# Changes to a minibinder against an Amycolatopsis glycerol operon regulatory protein

Target sequence: MSHGRHFVRSVARAMAVLHAFSADRPELTLSQAAKATGLDRATVRRLLLTLTELGYVTRHDRVFRLAPRTMDLGRAYLAGQSALAAPDHQS

Starting binder sequence: SRAERLRRRLEEKAEEYSESFRDAFREGIISREEFEDFIDYLERMHARIIELLRRGDEDEAAFLLFILEKGMQAALDWIEEERRRRRRRRRGRS

In silico complex, binder last:
Amino acid sequence: MSHGRHFVRSVARAMAVLHAFSADRPELTLSQAAKATGLDRATVRRLLLTLTELGYVTRHDRVFRLAPRTMDLGRAYLAGQSALAAPDHQS
Amino acid sequence: SRAERLRRRLEEKAEEYSESFRDAFREGIISREEFEDFIDYLERMHARIIELLRRGDEDEAAFLLFILEKGMQAALDWIEEERRRRRRRRRGRS
Repeated sequence: MSHGRHFVRSVARAMAVLHAFSADRPELTLSQAAKATGLDRATVRRLLLTLTELGYVTRHDRVFRLAPRTMDLGRAYLAGQSALAAPDHQS
Repeated sequence: SRAERLRRRLEEKAEEYSESFRDAFREGIISREEFEDFIDYLERMHARIIELLRRGDEDEAAFLLFILEKGMQAALDWIEEERRRRRRRRRGRS
């Protein structure tokens, strides 16, 4: 599939990493995440560590889990639906 | 259809999450306030996804379902970790 010049591959890859976590596999090692996404280990490592620094993933020894901050994305979406007419700091 | 698959998954997951939060509350793992917050979030997300599906906004509905599932899985992982901590403390007392 072709993408426009505004497409940011690192964002797409971060979303793919988040997709790899599931109810059946809530914990992933680096190797498991790389296999699930088809991305190389170095790329997945950087993505997981970045998501950890941002608070969307937690690391426990060699395994990663989604962090509760992930719920905040849904809360932001719901709040945005209520405030569509008057955003706080955007025109 | 895609809308039917998304709706079915939403209903299945919503039931699973509700049961899990109810169990955690009855076990004393989460407070009544935490339970009510999780259920309110689930209900609001559920209602919004259903509305998006009714309007034919299937891509946005699928994205919001993804966000719901990831947020709920994170909350349940946190609950399970707290459950493990309590089991360890009880074993350590005897």

The target is a glycerol operon regulatory protein from Amycolatopsis, possibly just one domain of it, and the binder is a helical miniprotein of 94 residues. The binder's second helix lies along a helical stretch of the target that presents Met71, Gly74, Arg75, Tyr77, Leu78 and Gln81. Its third helix shares part of that stretch and also covers target Met15, Leu18 and His19, the loop containing Phe21 and Pro26, and the segment from Arg65 to Pro68.

Every structure here is predicted, and every binding outcome is computed from those structures rather than measured. Each design is made from, and compared with, the best one so far, called the template.

## Design 1: leucine 52 to arginine

Changing leucine 52 to arginine is expected to hurt. Binder Leu52, on the second helix, only grazes target Tyr77, and with arginine the model cannot place the binder reliably. So faint a contact does not explain the result; the leucine may matter more to the binder's own packing.

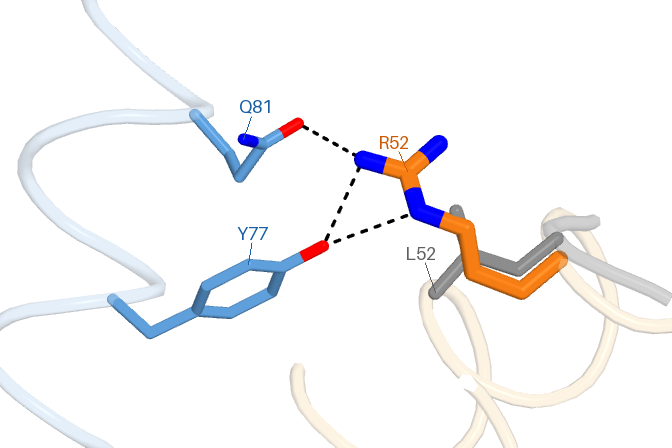
Leucine 52 to arginine, with the old side chain in gray, the new one in orange, and target Tyr77 and Gln81 in blue. Each close-up shows one of several predicted models, with close polar atoms joined by dashes; the text goes by what most predictions agree on, which may be fewer bonds.

## Design 2: alanine 74 to leucine

The predicted effect of alanine 74 to leucine is negative. Binder Ala74, on the third helix, rests against target Leu66 and Ala67, while the leucine design has no dependable bound arrangement. A methyl group lets a helix approach closely, and a larger side chain probably holds it away.

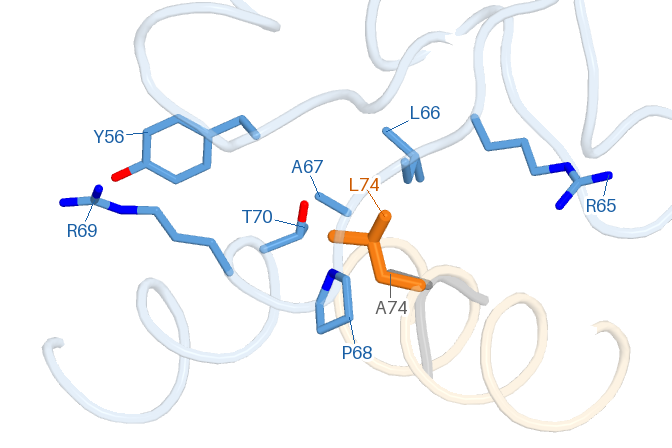
Alanine 74 to leucine, overlaid on the template's pose near target Leu66, Ala67 and Pro68.

## Design 3: leucine 64 to phenylalanine

With leucine 64 changed to phenylalanine, the design is less likely to bind, by the model. Binder Leu64, early in the third helix, leans on target Tyr77. Two aromatic rings can pair well, but here the docking becomes uncertain, perhaps because the rigid ring does not fit leucine's space.

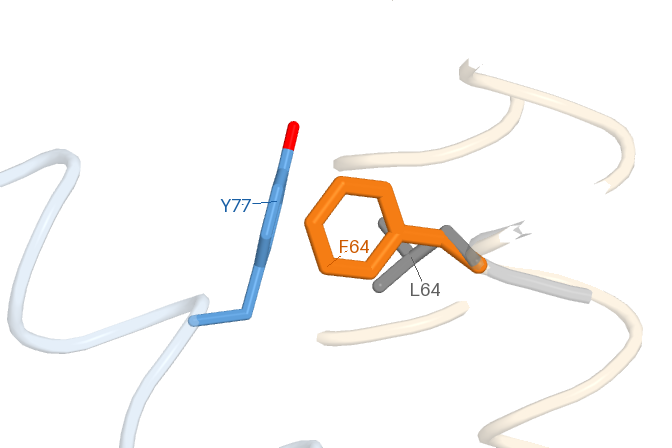
Leucine 64 to phenylalanine, overlaid on the template's pose beside target Tyr77.

## Design 4: tyrosine 41 to serine

Tyrosine 41 to serine is expected to hurt. From the second helix, binder Tyr41 spreads over target Met71, Gly74, Arg75 and Leu78, where the glycine leaves a shallow hollow suited to a ring. Serine is too short to cover that surface, which may be why no convincing complex emerges.

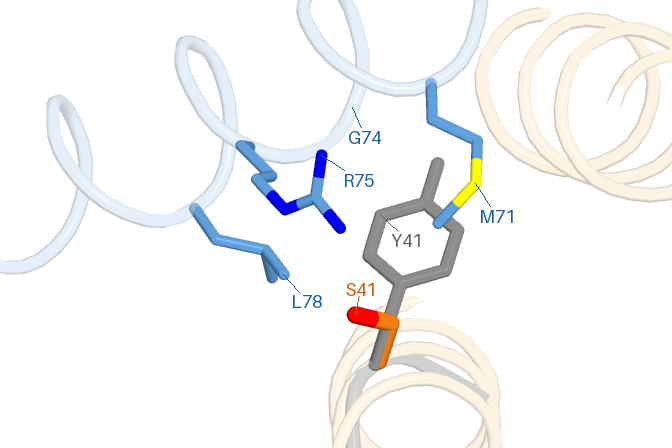
Tyrosine 41 to serine, overlaid on the template's pose against target Met71, Gly74, Arg75 and Leu78.

## Design 5: tyrosine 41 to phenylalanine, glutamate 60 to leucine, glutamate 82 to alanine

Together, tyrosine 41 to phenylalanine, glutamate 60 to leucine and glutamate 82 to alanine have a negative predicted effect. Binder position 41 keeps its ring but loses its hydroxyl, and leucine cannot reproduce the hydrogen bond from binder Glu60 to target Tyr77. Binder Glu82 has no regular partner on the target. The new complex is too uncertain to read, and no single change can be blamed.

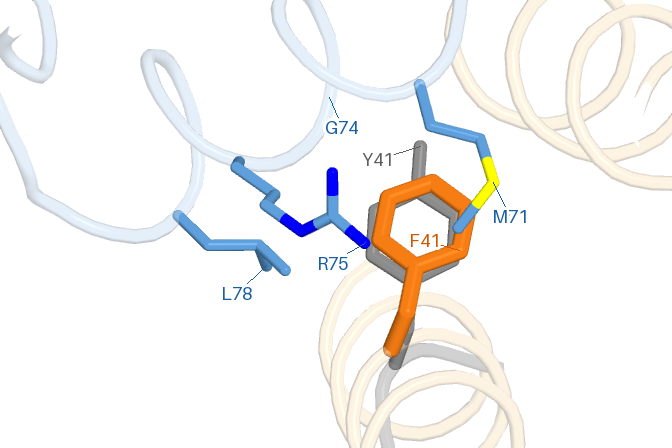
Tyrosine 41 to phenylalanine, with target Met71, Gly74, Arg75 and Leu78.

## Design 6: phenylalanine 38 to leucine, isoleucine 50 to glutamate, glutamine 73 to glutamate

Combining phenylalanine 38 to leucine, isoleucine 50 to glutamate and glutamine 73 to glutamate is expected to hurt. In the template, binder Phe38 touches target Met71, binder Gln73 touches target Pro26, and binder Ile50 makes no lasting target contact. The changed binder has no well-defined placement. Less cover for the methionine, a charge beside the proline or a disturbed binder fold could each contribute.

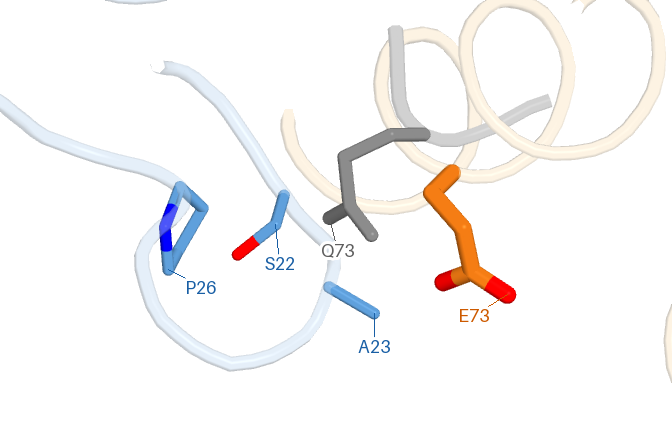
Glutamine 73 to glutamate, with target Ser22, Ala23 and Pro26.

## Design 7: arginine 48 to tryptophan

By the model, arginine 48 to tryptophan makes the design less likely to bind. Binder Arg48, on the second helix, lies against target Tyr77 and Gln81 and hydrogen bonds to the glutamine. With tryptophan the binding mode is unresolved, plausibly because its broad double ring is too bulky for this partly polar spot.

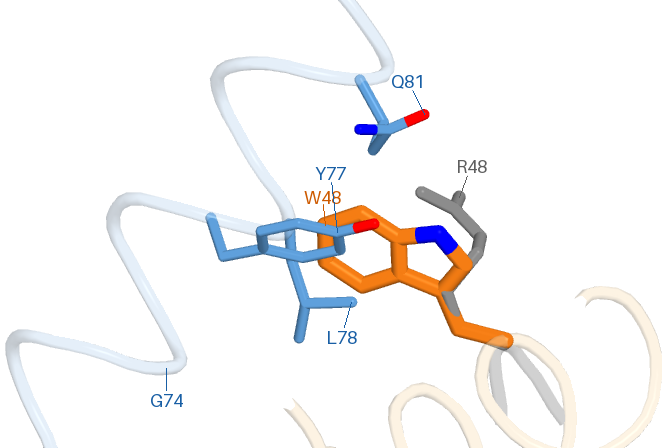
Arginine 48 to tryptophan, overlaid on the template's pose near target Tyr77, Leu78 and Gln81.

## Design 8: lysine 70 to tyrosine

For lysine 70 to tyrosine, the predicted effect is negative. Binder Lys70 extends from the third helix past target His19 and Leu66 and hydrogen bonds to the backbone of target Leu18 and Phe21. An amine on a flexible chain suits the exposed carbonyls at a helix end. Tyrosine probably cannot match that geometry, and the model finds no trustworthy fit for this design.

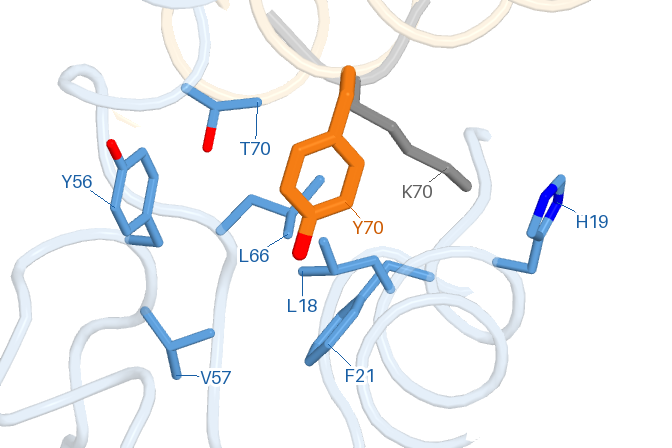
Lysine 70 to tyrosine, overlaid on the template's pose among target Leu18, His19, Phe21 and Leu66.

## Design 9: glutamine 73 to isoleucine

Glutamine 73 to isoleucine is expected to help. On the third helix, binder Gln73 meets only target Pro26, whereas isoleucine also nestles against target Ser22, Ala23 and Leu66. A compact, branched hydrocarbon appears to fill the largely nonpolar space between the target's loop and strand. This design becomes the template.

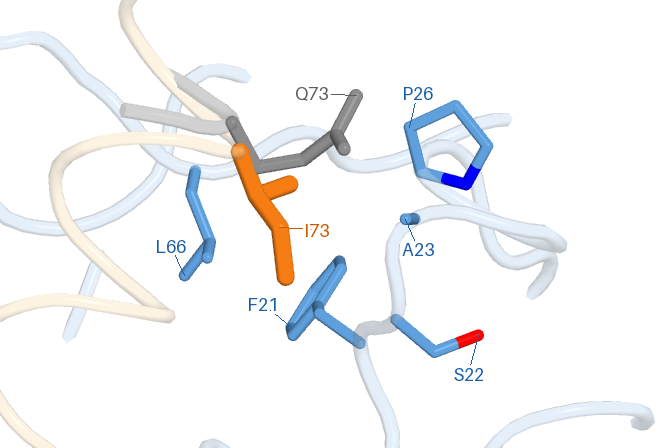
Glutamine 73 to isoleucine, with target Ser22, Ala23, Pro26 and Leu66.

## Design 10: glutamate 60 to alanine

Changing glutamate 60 to alanine leaves the design less likely to bind, by the model. Binder Glu60 hydrogen bonds to target Tyr77, and alanine makes no persistent contact in its place. Losing an acceptor for the tyrosine hydroxyl is the likely cost, and the template keeps its glutamate.

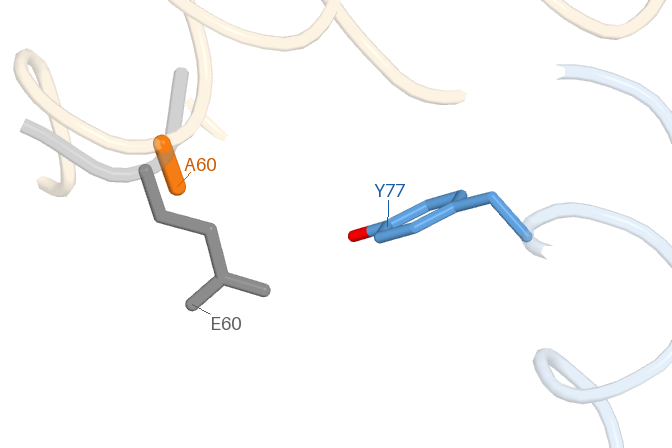
Glutamate 60 to alanine, beside target Tyr77.

## Design 11: isoleucine 73 to methionine

The predicted effect of isoleucine 73 to methionine is strongly negative. Binder Ile73 fits against target Ser22, Ala23, Pro26 and Leu66, but the methionine design cannot be docked with any assurance. Both side chains are nonpolar, so shape seems to matter: methionine, like the original glutamine, is longer, more flexible and unbranched near the backbone.

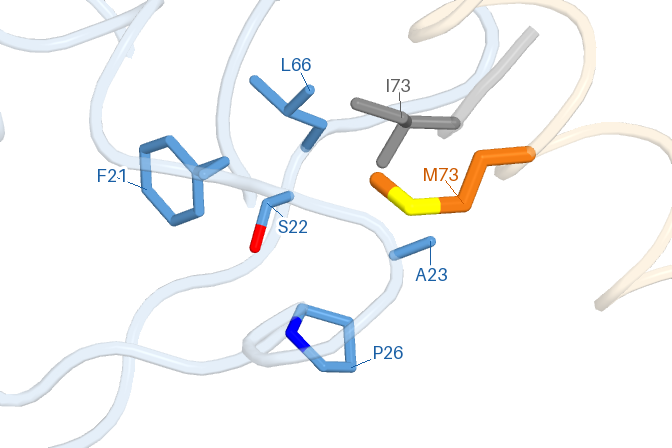
Isoleucine 73 to methionine, with target Ser22, Ala23, Pro26 and Leu66.

## Design 12: phenylalanine 63 to tyrosine

Phenylalanine 63 to tyrosine is expected to hurt. Binder Phe63, on the third helix, just brushes target Met15, yet adding a hydroxyl leaves the binder's position in doubt. The contacts offer no clear reason, though a polar group in nonpolar surroundings is one possibility.

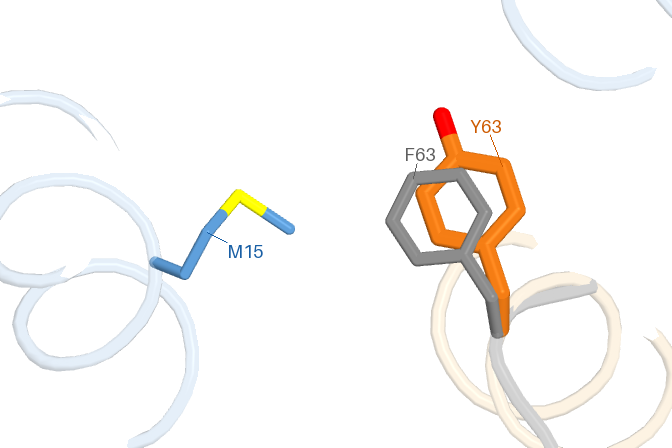
Phenylalanine 63 to tyrosine, beside target Met15.

## Design 13: aspartate 77 to asparagine

With aspartate 77 changed to asparagine, the design is more likely to bind, by the model. Binder Asp77, on the third helix, forms a salt bridge with target Arg65 but also sits near the like charge of target Glu27. Asparagine lies against that arginine and hydrogen bonds to the backbone of target Leu66. The neutral amide probably relieves repulsion while offering the strand both a donor and an acceptor.

Elsewhere, binder Arg84 gains a salt bridge with target Glu27, and binder Glu81 loses its bridge with target Arg65. Binder Lys70 and Met72 also lose their packing against target His19 and Met71, respectively. The new template carries Ile73 and Asn77.

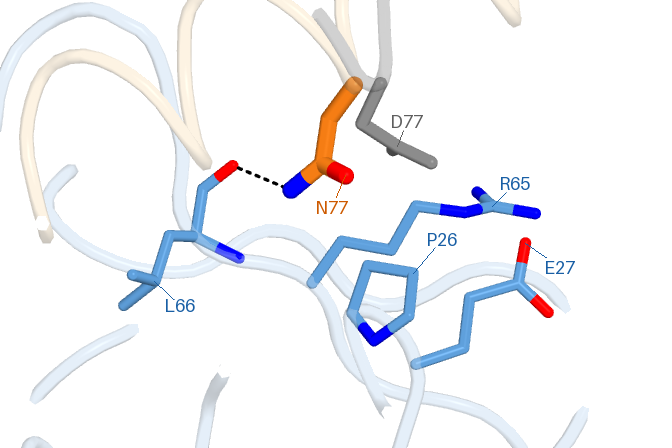
Aspartate 77 to asparagine, with target Pro26, Glu27, Arg65 and Leu66.

## Design 14: arginine 48 to lysine

The predicted effect of arginine 48 to lysine is about neutral. Both side chains lie along target Tyr77 and Gln81, and lysine makes a hydrogen bond to the glutamine that arginine lacks in the current template. One flexible cation seems to serve about as well as the other, and the template keeps Arg48.

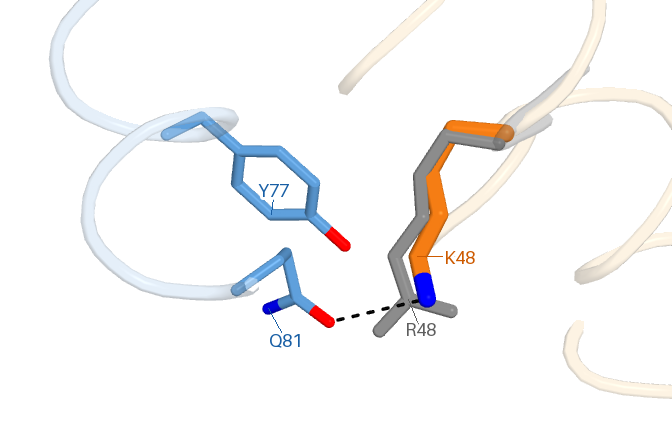
Arginine 48 to lysine, with target Tyr77 and Gln81.

## Design 15: aspartate 37 to asparagine, leucine 64 to methionine, alanine 74 to phenylalanine

Aspartate 37 to asparagine, leucine 64 to methionine and alanine 74 to phenylalanine are together expected to hurt greatly. Binder position 37 has no consistent target contact before or after, and binder Met64 touches target Tyr77 as leucine does. Binder Phe74 keeps alanine's contacts with target Leu66 and Ala67 and reaches on to Pro68 and Met71.

Binder Asn77, however, gives up target Arg65 and the Leu66 backbone for Pro26, and binder Tyr41 loses a hydrogen bond to the backbone of target Met71. Binder Lys70 gains a bond to the target's Leu18 backbone, and binder Met72 regains target Met71. Bulk at binder position 74 may be shifting the helix, consistent with the leucine result there, but this design does not isolate that change.

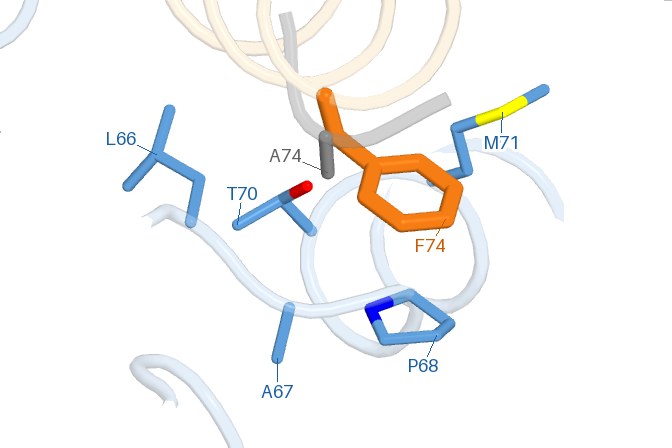
Alanine 74 to phenylalanine, with target Leu66, Ala67, Pro68 and Met71.

## Design 16: aspartate 37 to glutamine

Aspartate 37 to glutamine is expected to make little difference. Binder Asp37, on the second helix, forms a salt bridge with target Arg75 in the starting design, but has no stable partner in the current template. Glutamine finds none either, suggesting that the charge is dispensable here. The template is unchanged.

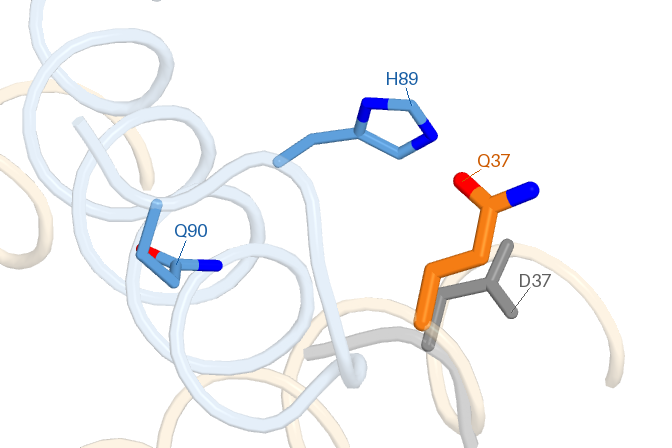
Aspartate 37 to glutamine, with target His89 and Gln90.

## Design 17: isoleucine 67 to leucine

By the model, isoleucine 67 to leucine leaves the design about as likely to bind. Either residue reaches target Leu73 from the third helix, and with leucine, binder Met72 also touches target Met71. This spot seems to accept a medium hydrocarbon with either branching pattern. The template retains Ile67.

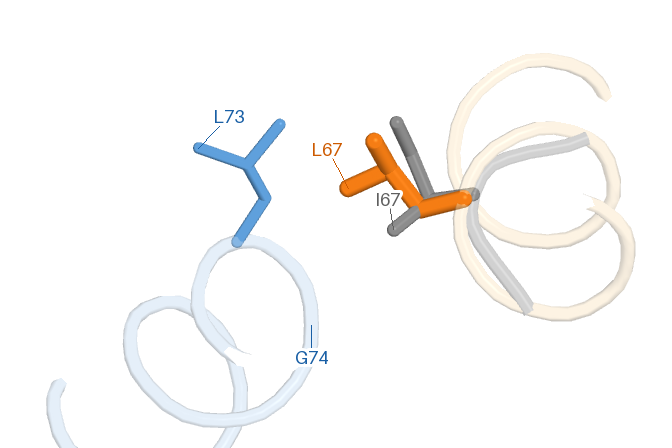
Isoleucine 67 to leucine, with target Leu73 and Gly74.

## Design 18: methionine 45 to leucine, arginine 48 to histidine, glycine 71 to alanine

Methionine 45 to leucine, arginine 48 to histidine and glycine 71 to alanine together have a positive predicted effect. On the second helix, binder Leu45 keeps methionine's contacts with target Gly74 and Leu78, and binder His48 keeps arginine's with target Tyr77 and Gln81. On the third, binder Gly71 hardly reaches target Thr70 and Met71, whereas alanine settles against the methionine.

Binder Ala75 now meets target Met71 too, and binder Tyr41 gains a hydrogen bond to the backbone of target Gly74. Closer packing and alanine's greater preference for helices may both contribute, though the credit cannot be divided. All three changes enter the template.

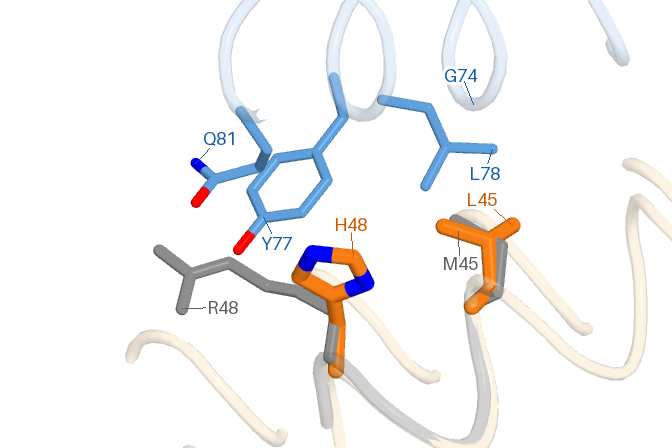
Arginine 48 to histidine and methionine 45 to leucine, with target Gly74, Tyr77, Leu78 and Gln81.

## The resulting binder

Design 18 is the best overall. It differs from the start by Leu45, His48, Ala71, Ile73 and Asn77. By the model it is far more likely to bind than the starting design, and its interface is predicted with confidence.

Final binder sequence: SRAERLRRRLEEKAEEYSESFRDAFREGIISREEFEDFIDYLERLHAHIIELLRRGDEDEAAFLLFILEKAMIAALNWIEEERRRRRRRRRGRS

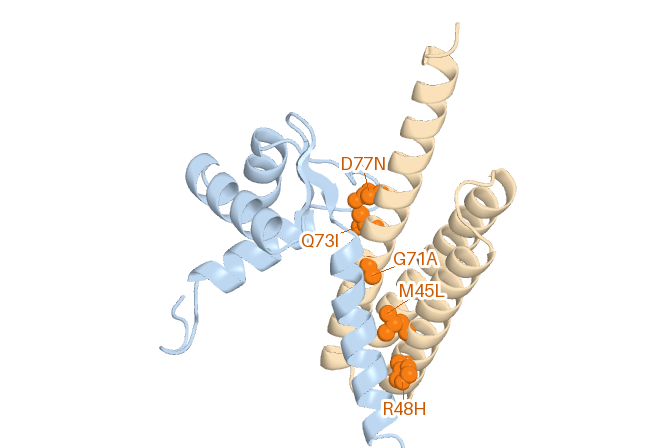
The whole final complex, with the target in pale blue, the binder in pale orange, and side chains that differ from the start as orange spheres.

## What this target wants from a binder

Along the target helix from Met71 to Gln81, the predictions favor mostly nonpolar cover. Binder Tyr41 supplies a ring and hydrogen bonds to the target backbone, while binder Phe38, Ala71 and Ala75 gather around target Met71. Medium aliphatic side chains at binder positions 45, 64 and 67 extend the surface. Position 48 accepts arginine or lysine, and histidine at least alongside Leu45 and Ala71. Glutamate is favored over alanine at 60, although its hydrogen bond is not among the final contacts.

At the target's loop and strand, the predictions favor isoleucine at binder position 73, a small alanine at 74, and side chains that can hydrogen bond to the target backbone, lysine at 70 and asparagine at 77. Binder Phe66 and Trp78 flank these, the first on target Met15 and His19 and the second on target Pro68.

In the binder, the predictions argue against extra bulk at 74, methionine at 73, serine at 41, tryptophan at 48, phenylalanine at 64, tyrosine at 70, and a negative charge at 77 near target Glu27. They also favor keeping binder Leu52 and Phe63, even though both make little contact with the target.